Substitutions in a minibinder against a Methanolobus PRC-barrel protein

The target was a PRC-barrel domain-containing protein from Methanolobus, possibly a single domain of it: MTETFTLGIGERRNITKSFWGTIEDIMYCGMSSENTFSIGLLFSKGYQGHALNLYFPKRSSYITLNKRKYYIIDVNSEYITLQLPE

Its site consisted of largely hydrophobic strands bordered by loops bearing aromatic and polar side chains. The starting binder was a helical protein of 91 residues: NDDDEGETPEERERRQLAISEYLQGMVAVLVDVEEALGEDPGEEVKRLVQEFIDAMFELQEAGARDAPRKLRKALRFEAELLRAAARELAQ

Co-folded model of the target and the binder:
């Protein structure tokens, strides 16, 4: 029994509390190609509007963010659904 | 026939993924450092972290093979500095 969350294009979710410079939020940036999707990382020190874009294969079972695994339940051109760690 | 008219979509994806994997490793260093240093690491450490993040954005824009190498060396050096600072603060 684990929780999931879903992000549409440009939607973001806080995934950690950062005190001074690690990521705070992730953002779904959509599919960059038929087989690749993008997650934007937003950092705490005023990087609003500037995301570090990471790219992942669509076939991935999970992605690792903040040293934690987020399992991919569904990903497509409109949204991504991830399983929360823990 | 000639299937290799410039970079294929798959080759572009592979390069994009390789740079992304490297950036993920850089983010992991930041996470390690914050965990080690806690809430208030001091202004010097905060400045180093800012420079590290700026370098990640530069690598993302550049995408060149030499840039990943230079950035990896710089990040290793900064990671060592930040980890050393964490050990001093923990003592």
């Amino acid at each position: 029994m684990t929780e999931t969350f879903t992000l549409g294009i440009g939607e973001r979710r806080n995934i950690t509390k950062s005190f001074w410079g690690t990521i705070e939020d992730i953002m779904y940036c959509g599919m960059s190609s038929e087989n690749t999707f993008s997650i934007g990382l937003l950092f705490s020190k005023g990087y609003q509007g500037h995301a570090l874009n990471l790219y992942f294969p669509k076939r991935s079972s999970y992605i690792t963010l903040n040293k934690r695994k987020y399992y991919i339940i569904d990903v497509n051109s409109e949204y991504i659904t991830l399983q929360l760690p823990e | 026939n000639d299937d290799d008219e410039g970079e294929t979509p798959e080759e572009r994806e592979r390069r994009q993924l390789a740079i992304s994997e490297y950036l993920q490793g850089m983010v992991a260093v930041l996470v390690d450092v914050e965990e080690a240093l806690g809430e208030d690491p001091g202004e010097e450490v905060k400045r180093l972290v800012q420079e590290f993040i700026d370098a990640m954005f530069e690598l993302q824009e550049a995408g060149a093979r030499d840039a990943p190498r230079k950035l990896r060396k710089a990040l290793r050096f900064e990671a060592e500095l930040l980890r050393a600072a964490a050990r001093e603060l923990a003592q």

Binder helix 1 ran from the target's Tyr55, past its Lys67, to its Phe19 and Trp20 loop, while helix 2 covered the target's Phe43, Tyr47 and Leu52. All structures were predicted, and every outcome was inferred from them without measurement. Substitutions were made in the binder, each time on the current lead, the best design so far.

The first mutant had methionine in place of Leu17, valine in place of Glu39, leucine in place of Pro41 and isoleucine in place of Val49, a set expected to hurt greatly. The original residues had touched both ends of the site, around the target's Tyr55 and Trp20. No reliable binding arrangement emerged, so the cause could not be located.

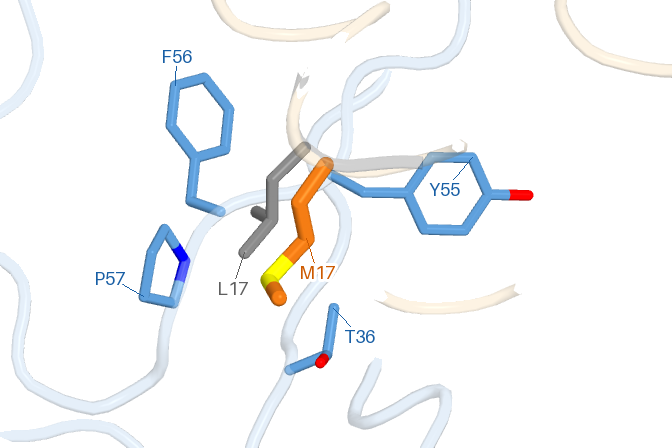
Methionine in place of Leu17, with the old side chain gray, the new one orange, and target Thr36, Tyr55, Phe56 and Pro57 blue. Here and below, any dashes link polar atoms that lie close in one sampled model; the description keeps to bonds found in a majority of the models.

Methionine in place of Glu34 and leucine in place of Phe57 were together expected to help. Met34 gave up hydrogen bonds but still lay against the target's Trp20 and Thr22. The smaller Leu57 kept contact with target Tyr47, His50 and Leu52, and perhaps made room for the new hydrogen bond from binder Gln60 to the backbone of target Ala51. This mutant became the current lead.

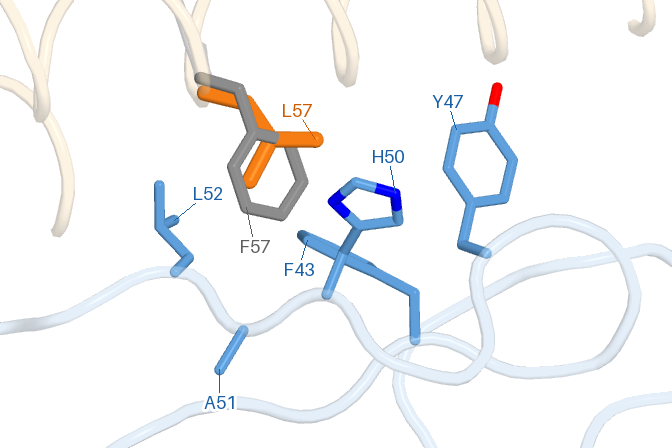
Leucine in place of Phe57, among target Phe43, Tyr47, His50 and Leu52.

The next mutant carried arginine in place of both Gln16 and Leu17, glutamine in place of Met34 and tryptophan in place of Leu57. It was expected to hurt binding badly. Trp57 only grazed the target, suggesting a poor fit for its large ring, and Arg17 lost leucine's contact with target Phe56, although it hydrogen-bonded to target Thr36.

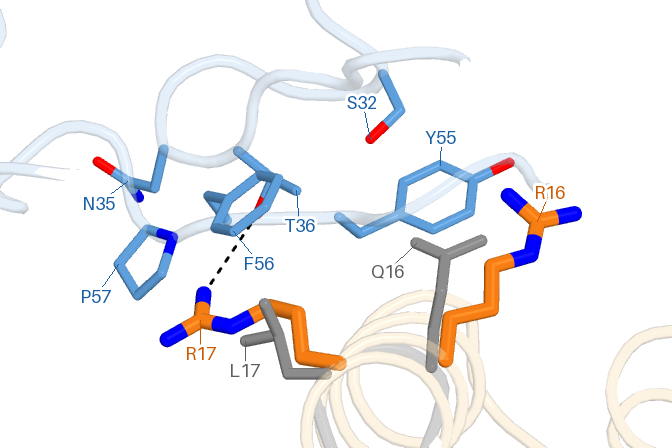
Arginine in place of Gln16 and Leu17, near target Thr36, Tyr55, Phe56 and Pro57.

Glycine in place of Glu13, serine in place of Val27, glutamate in place of Asp32 and proline in place of Leu57 were expected to hurt severely. The complex could not be modelled with confidence. Val27 and Leu57 had supplied hydrophobic contacts, and glycine and proline may also have destabilized both interface helices.

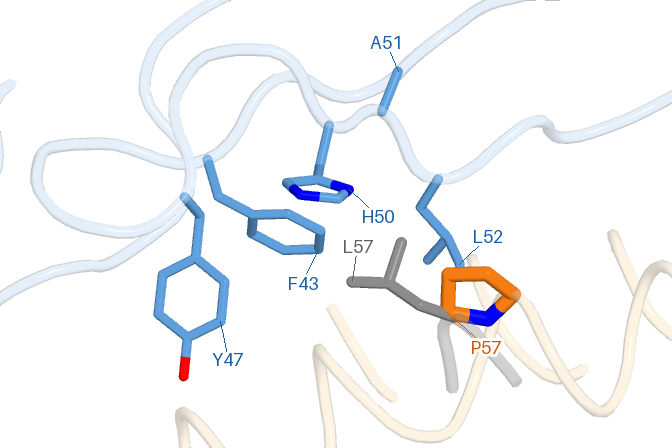
Proline in place of Leu57, overlaid on the lead's pose beside target Phe43, Tyr47 and His50.

With arginine in place of Gln16, threonine in place of Ser20, glutamate in place of Met34 and arginine in place of Glu39, the fifth mutant was expected to help binding. The restored Glu34 hydrogen-bonded to target Ser18 and the backbone of target Phe19 and Trp20, a natural role for a carboxylate. Thr20 kept serine's bond to the target's Tyr55 backbone and, larger by a methyl group, also reached its Phe56. Arg16 and Arg39 rested against target Tyr55 and Phe19, respectively. None could be credited alone, and all four joined Leu57 in the current lead.

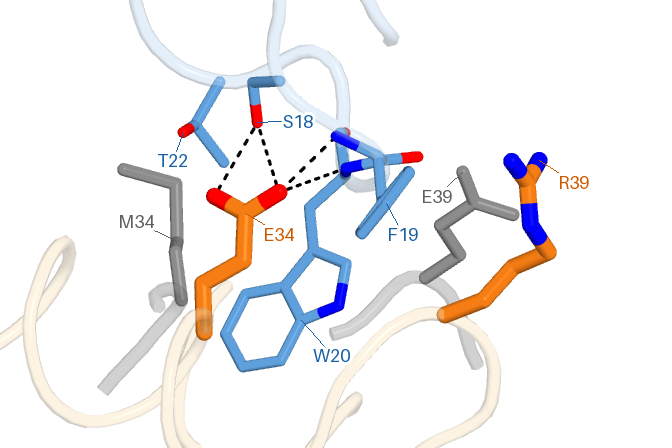
Glutamate in place of Met34 and arginine in place of Glu39, with target Ser18, Phe19, Trp20 and Thr22.

Phenylalanine in place of both Leu17 and Leu37, serine in place of Leu23 and glutamate in place of Asp32 were expected to hurt greatly. Glu32 preserved the salt bridge to target Lys67, and both phenylalanines kept the leucines' partners. Ser23, however, scarcely reached target Leu54, making lost hydrophobic cover a plausible cause.

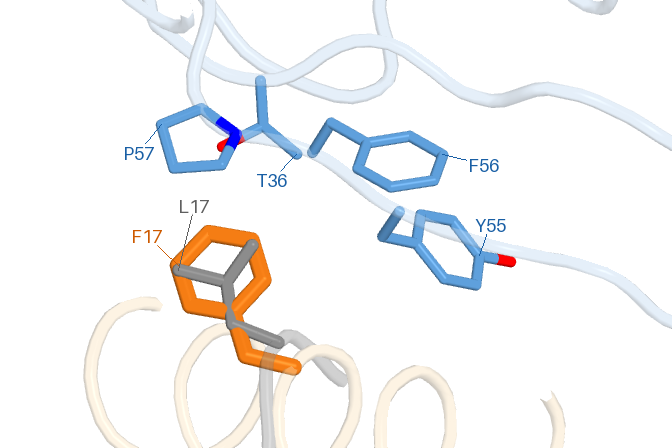
Phenylalanine in place of Leu17, beside target Thr36, Tyr55, Phe56 and Pro57.

Asparagine in place of Gln24, paired with methionine in place of Leu57, was expected to hurt. The shorter Asn24 still bonded to the backbone of target Thr64 but no longer touched target Phe56, and Met57 lost contact with target Tyr47. Either loss of an aromatic partner could have mattered.

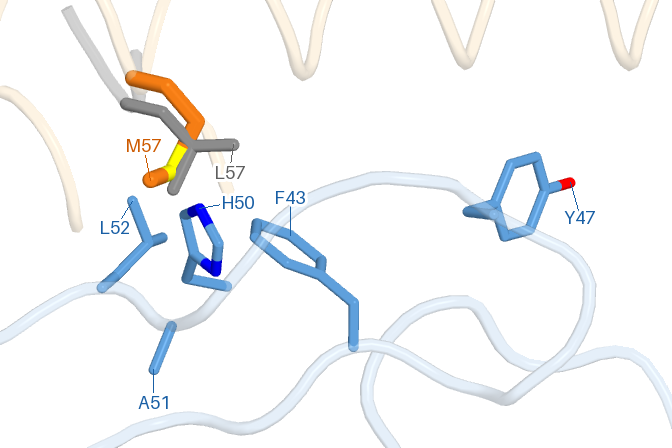
Methionine in place of Leu57, with target Phe43, Tyr47, His50 and Ala51.

Isoleucine in place of both Val33 and Glu34, leucine in place of Gln50 and tyrosine in place of Met56 were expected to hurt badly. No dependable model of the complex resulted. Isoleucine could not supply Glu34's hydrogen bonds, and tyrosine may have crowded target Leu52, where methionine had rested.

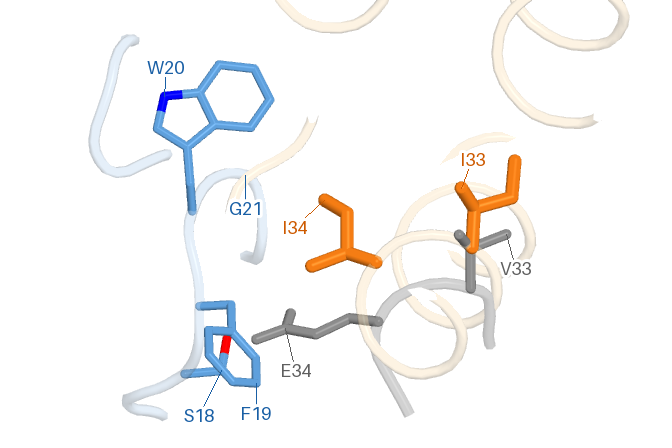
Isoleucine in place of Val33 and Glu34, near target Ser18, Phe19 and Trp20.

Phenylalanine in place of Leu17 and alanine in place of Glu78 were expected to make little difference, and the lead was kept. The ring added target Thr36 to leucine's contacts without evident benefit. Binder position 78, on helix 3, had no lasting target contact in either form.

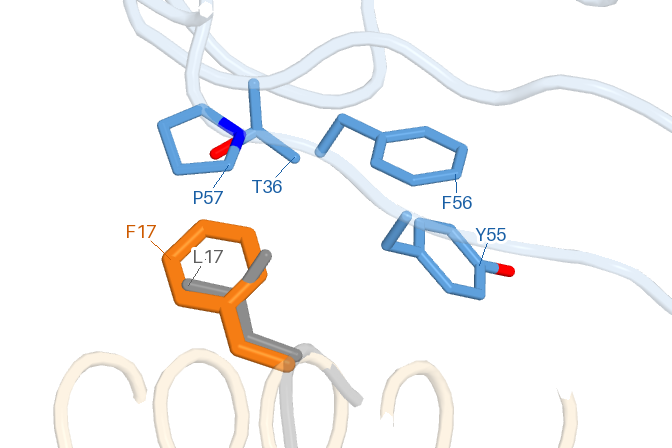
Phenylalanine in place of Leu17, near target Thr36, Tyr55 and Phe56.

Threonine in place of Glu13 and tyrosine in place of Asp32 were expected to hurt severely. Thr13 lost the hydrogen bond to target Thr36, and Tyr32 the salt bridge to target Lys67. Binder Glu35 paired with that lysine instead, apparently without making up the loss.

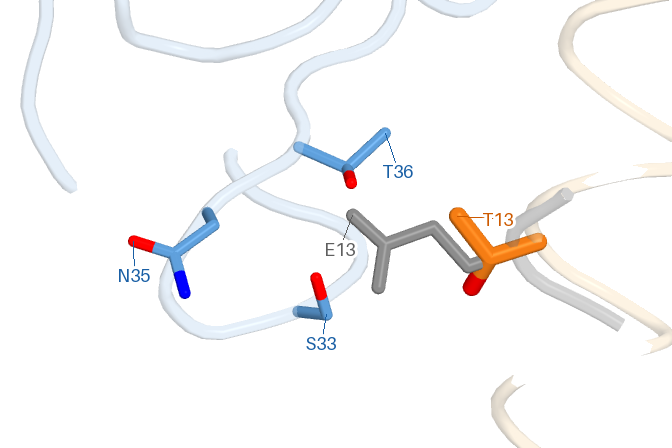
Threonine in place of Glu13, beside target Ser33, Asn35 and Thr36.

Phenylalanine in place of Leu17, this time with alanine in place of Glu51, was expected to hurt greatly. Phe17 had the same partners as before, and position 51 had no stable target contact. Binder Asp32 lay less closely against target Lys67, but the contacts did not explain so large a change.

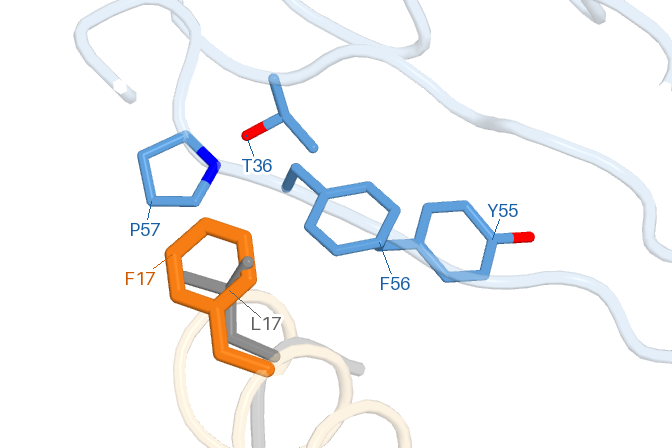
Phenylalanine in place of Leu17, with target Tyr55, Phe56 and Pro57.

A mutant combining lysine in place of both Glu13 and Arg16, proline in place of Leu23 and arginine in place of Met56 was expected to hurt binding badly. Its placement on the target was uncertain. Proline may have distorted helix 1, while arginine would have brought a charge to the target's hydrophobic Leu52.

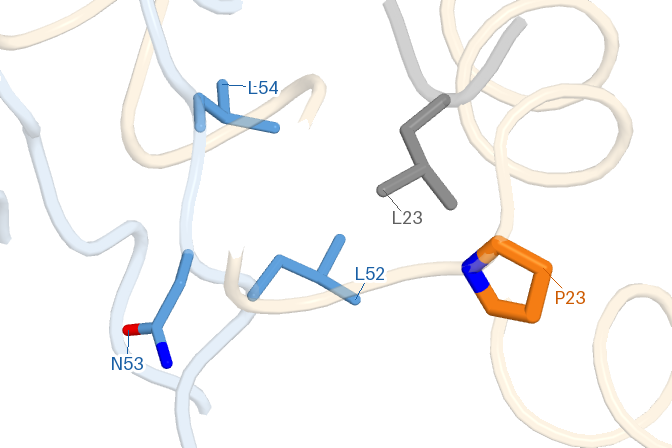
Proline in place of Leu23, overlaid on the lead's pose near target Leu52, Asn53 and Leu54.

Serine in place of Glu13, isoleucine in place of Gln24, phenylalanine in place of Arg39 and valine in place of Met56 were expected to hurt severely. Again the complex was unreliably modelled. Isoleucine could not reproduce Gln24's hydrogen bond to target Thr64, and valine may have fallen short of target Leu52.

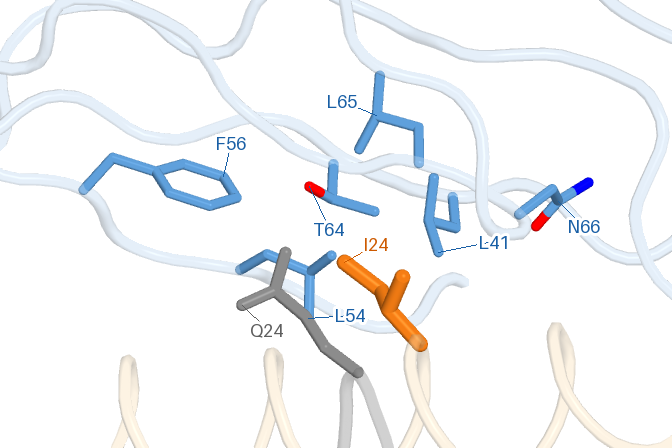
Isoleucine in place of Gln24, overlaid on the lead's pose among target Leu54, Phe56 and Thr64.

Phenylalanine in place of Leu17 with methionine in place of Leu57 was expected to hurt. Phe17 made its usual contacts, but Met57 kept only target Phe43, losing Tyr47 and His50. Both Met57 mutants had thus lost target Tyr47, suggesting that branched leucine fitted this aromatic patch better.

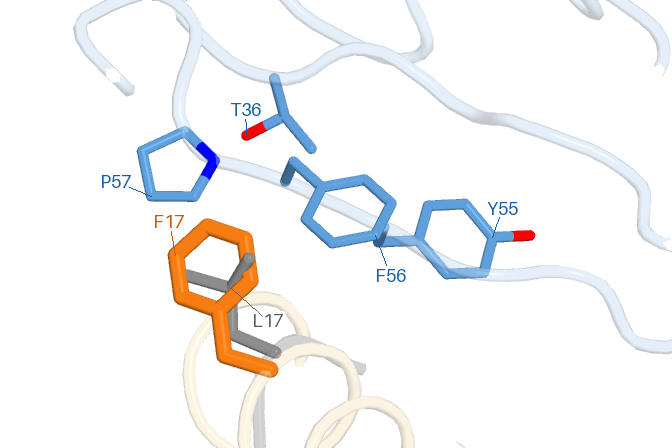
Phenylalanine in place of Leu17, next to target Thr36, Tyr55 and Pro57.

Glutamate in place of Arg16 and alanine in place of Leu17 were expected to hurt greatly. Glu16 still lay against target Tyr55, but Ala17 merely brushed that ring and lost target Phe56 and Pro57. Alanine was probably too small for this hydrophobic surface, although the charge reversal could have contributed.

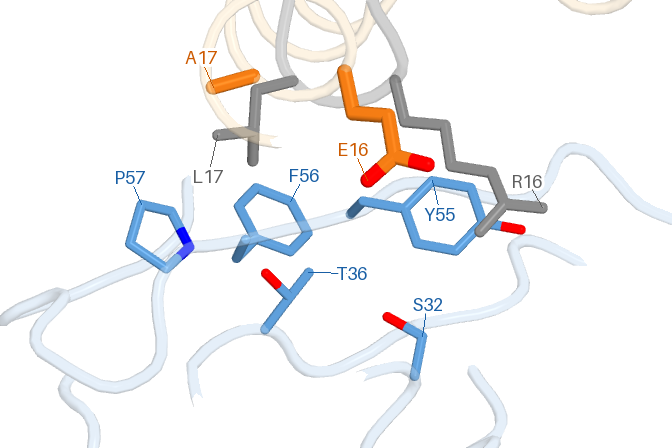
Glutamate in place of Arg16 and alanine in place of Leu17, with target Tyr55, Phe56 and Pro57.

Glutamate in place of Ala28, phenylalanine in place of Glu34, serine in place of Val49 and leucine in place of Met56 were expected to hurt badly. No trustworthy arrangement was found. Glu34 and Val49 had both touched target Trp20, so a bulky ring and a small polar group may have spoiled its enclosure.

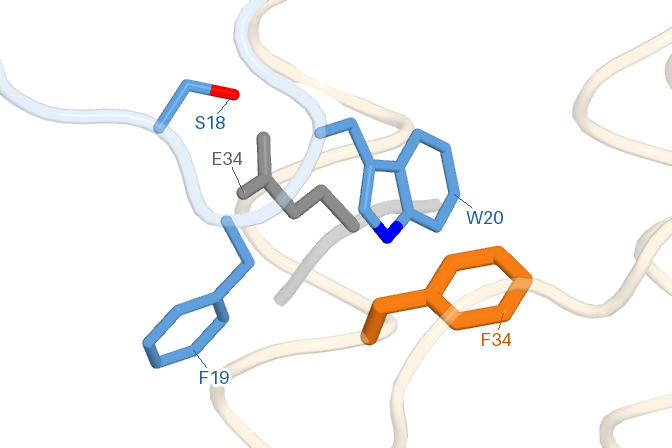
Phenylalanine in place of Glu34, overlaid on the lead's pose beside target Ser18, Phe19 and Trp20.

With serine in place of Thr20 and glutamate in place of Val31, the next mutant was expected to hurt binding. Ser20 kept its hydrogen bond but lost target Phe56, while Glu31 touched target Asn66 and lost Lys67 despite their opposite charges. Reduced nonpolar contact at either position was a plausible cause.

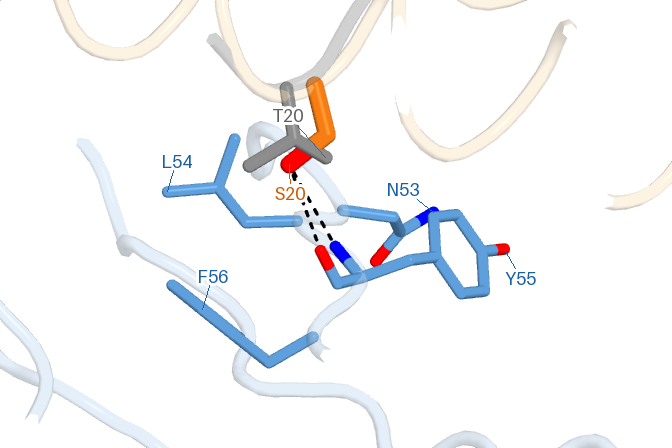
Serine in place of Thr20, near target Leu54, Tyr55 and Phe56.

Glutamine in place of Glu34 and glutamate in place of Arg39 were expected to hurt severely. Glu39 still touched target Phe19, whereas Gln34 traded hydrogen bonds with target Ser18 and the loop backbone for one with target Thr22. That exchange was at most a partial explanation, since Met34 had lacked those bonds in an improved mutant.

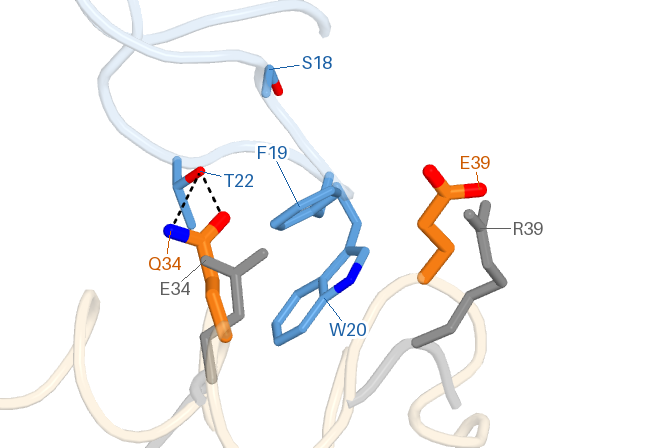
Glutamine in place of Glu34 and glutamate in place of Arg39, with target Ser18, Phe19, Trp20 and Thr22.

The best design overall was the fifth mutant. It differed from the start by Arg16, Thr20, Arg39 and Leu57, which together were expected to help greatly: NDDDEGETPEERERRRLAITEYLQGMVAVLVDVEEALGRDPGEEVKRLVQEFIDAMLELQEAGARDAPRKLRKALRFEAELLRAAARELAQ

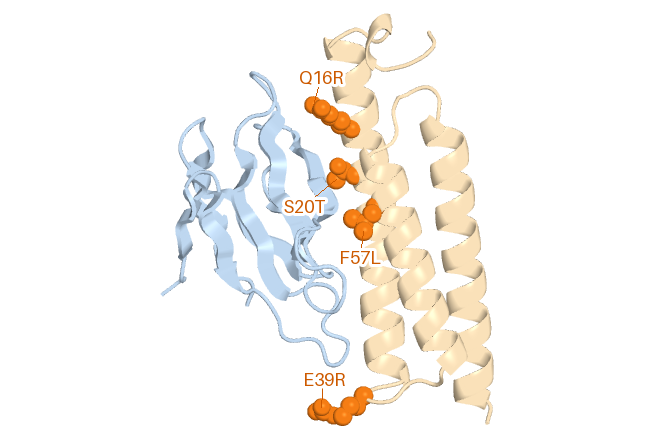
The final complex, with the target pale blue, the binder pale orange and the side chains that differ from the start as orange spheres.

Along the target's Leu54 to Pro57 strand, the predictions favored a binder with sizeable hydrophobic side chains at 17 and 23 and threonine at 20, which combined nonpolar contact with a bond to the backbone. At binder position 57 they favored leucine against target Phe43, Tyr47 and His50. The preferred design surrounded target Trp20 with nonpolar residues, including Leu37, Pro41 and Val49, and laid Arg16 and Arg39 against aromatic rings. Its polar links included binder Glu13 to target Thr36, Gln24 to the target's Thr64 backbone, Asp32 to target Lys67 and Glu34 to the target's Ser18 loop.

The predictions disfavored proline in the interface helices, small residues at binder positions 17 and 23, and methionine or tryptophan at 57. They also favored keeping Met56 against target Leu52, since no mutant replacing it gave a reliable complex. Because substitutions always came in groups, each preference remained an inference.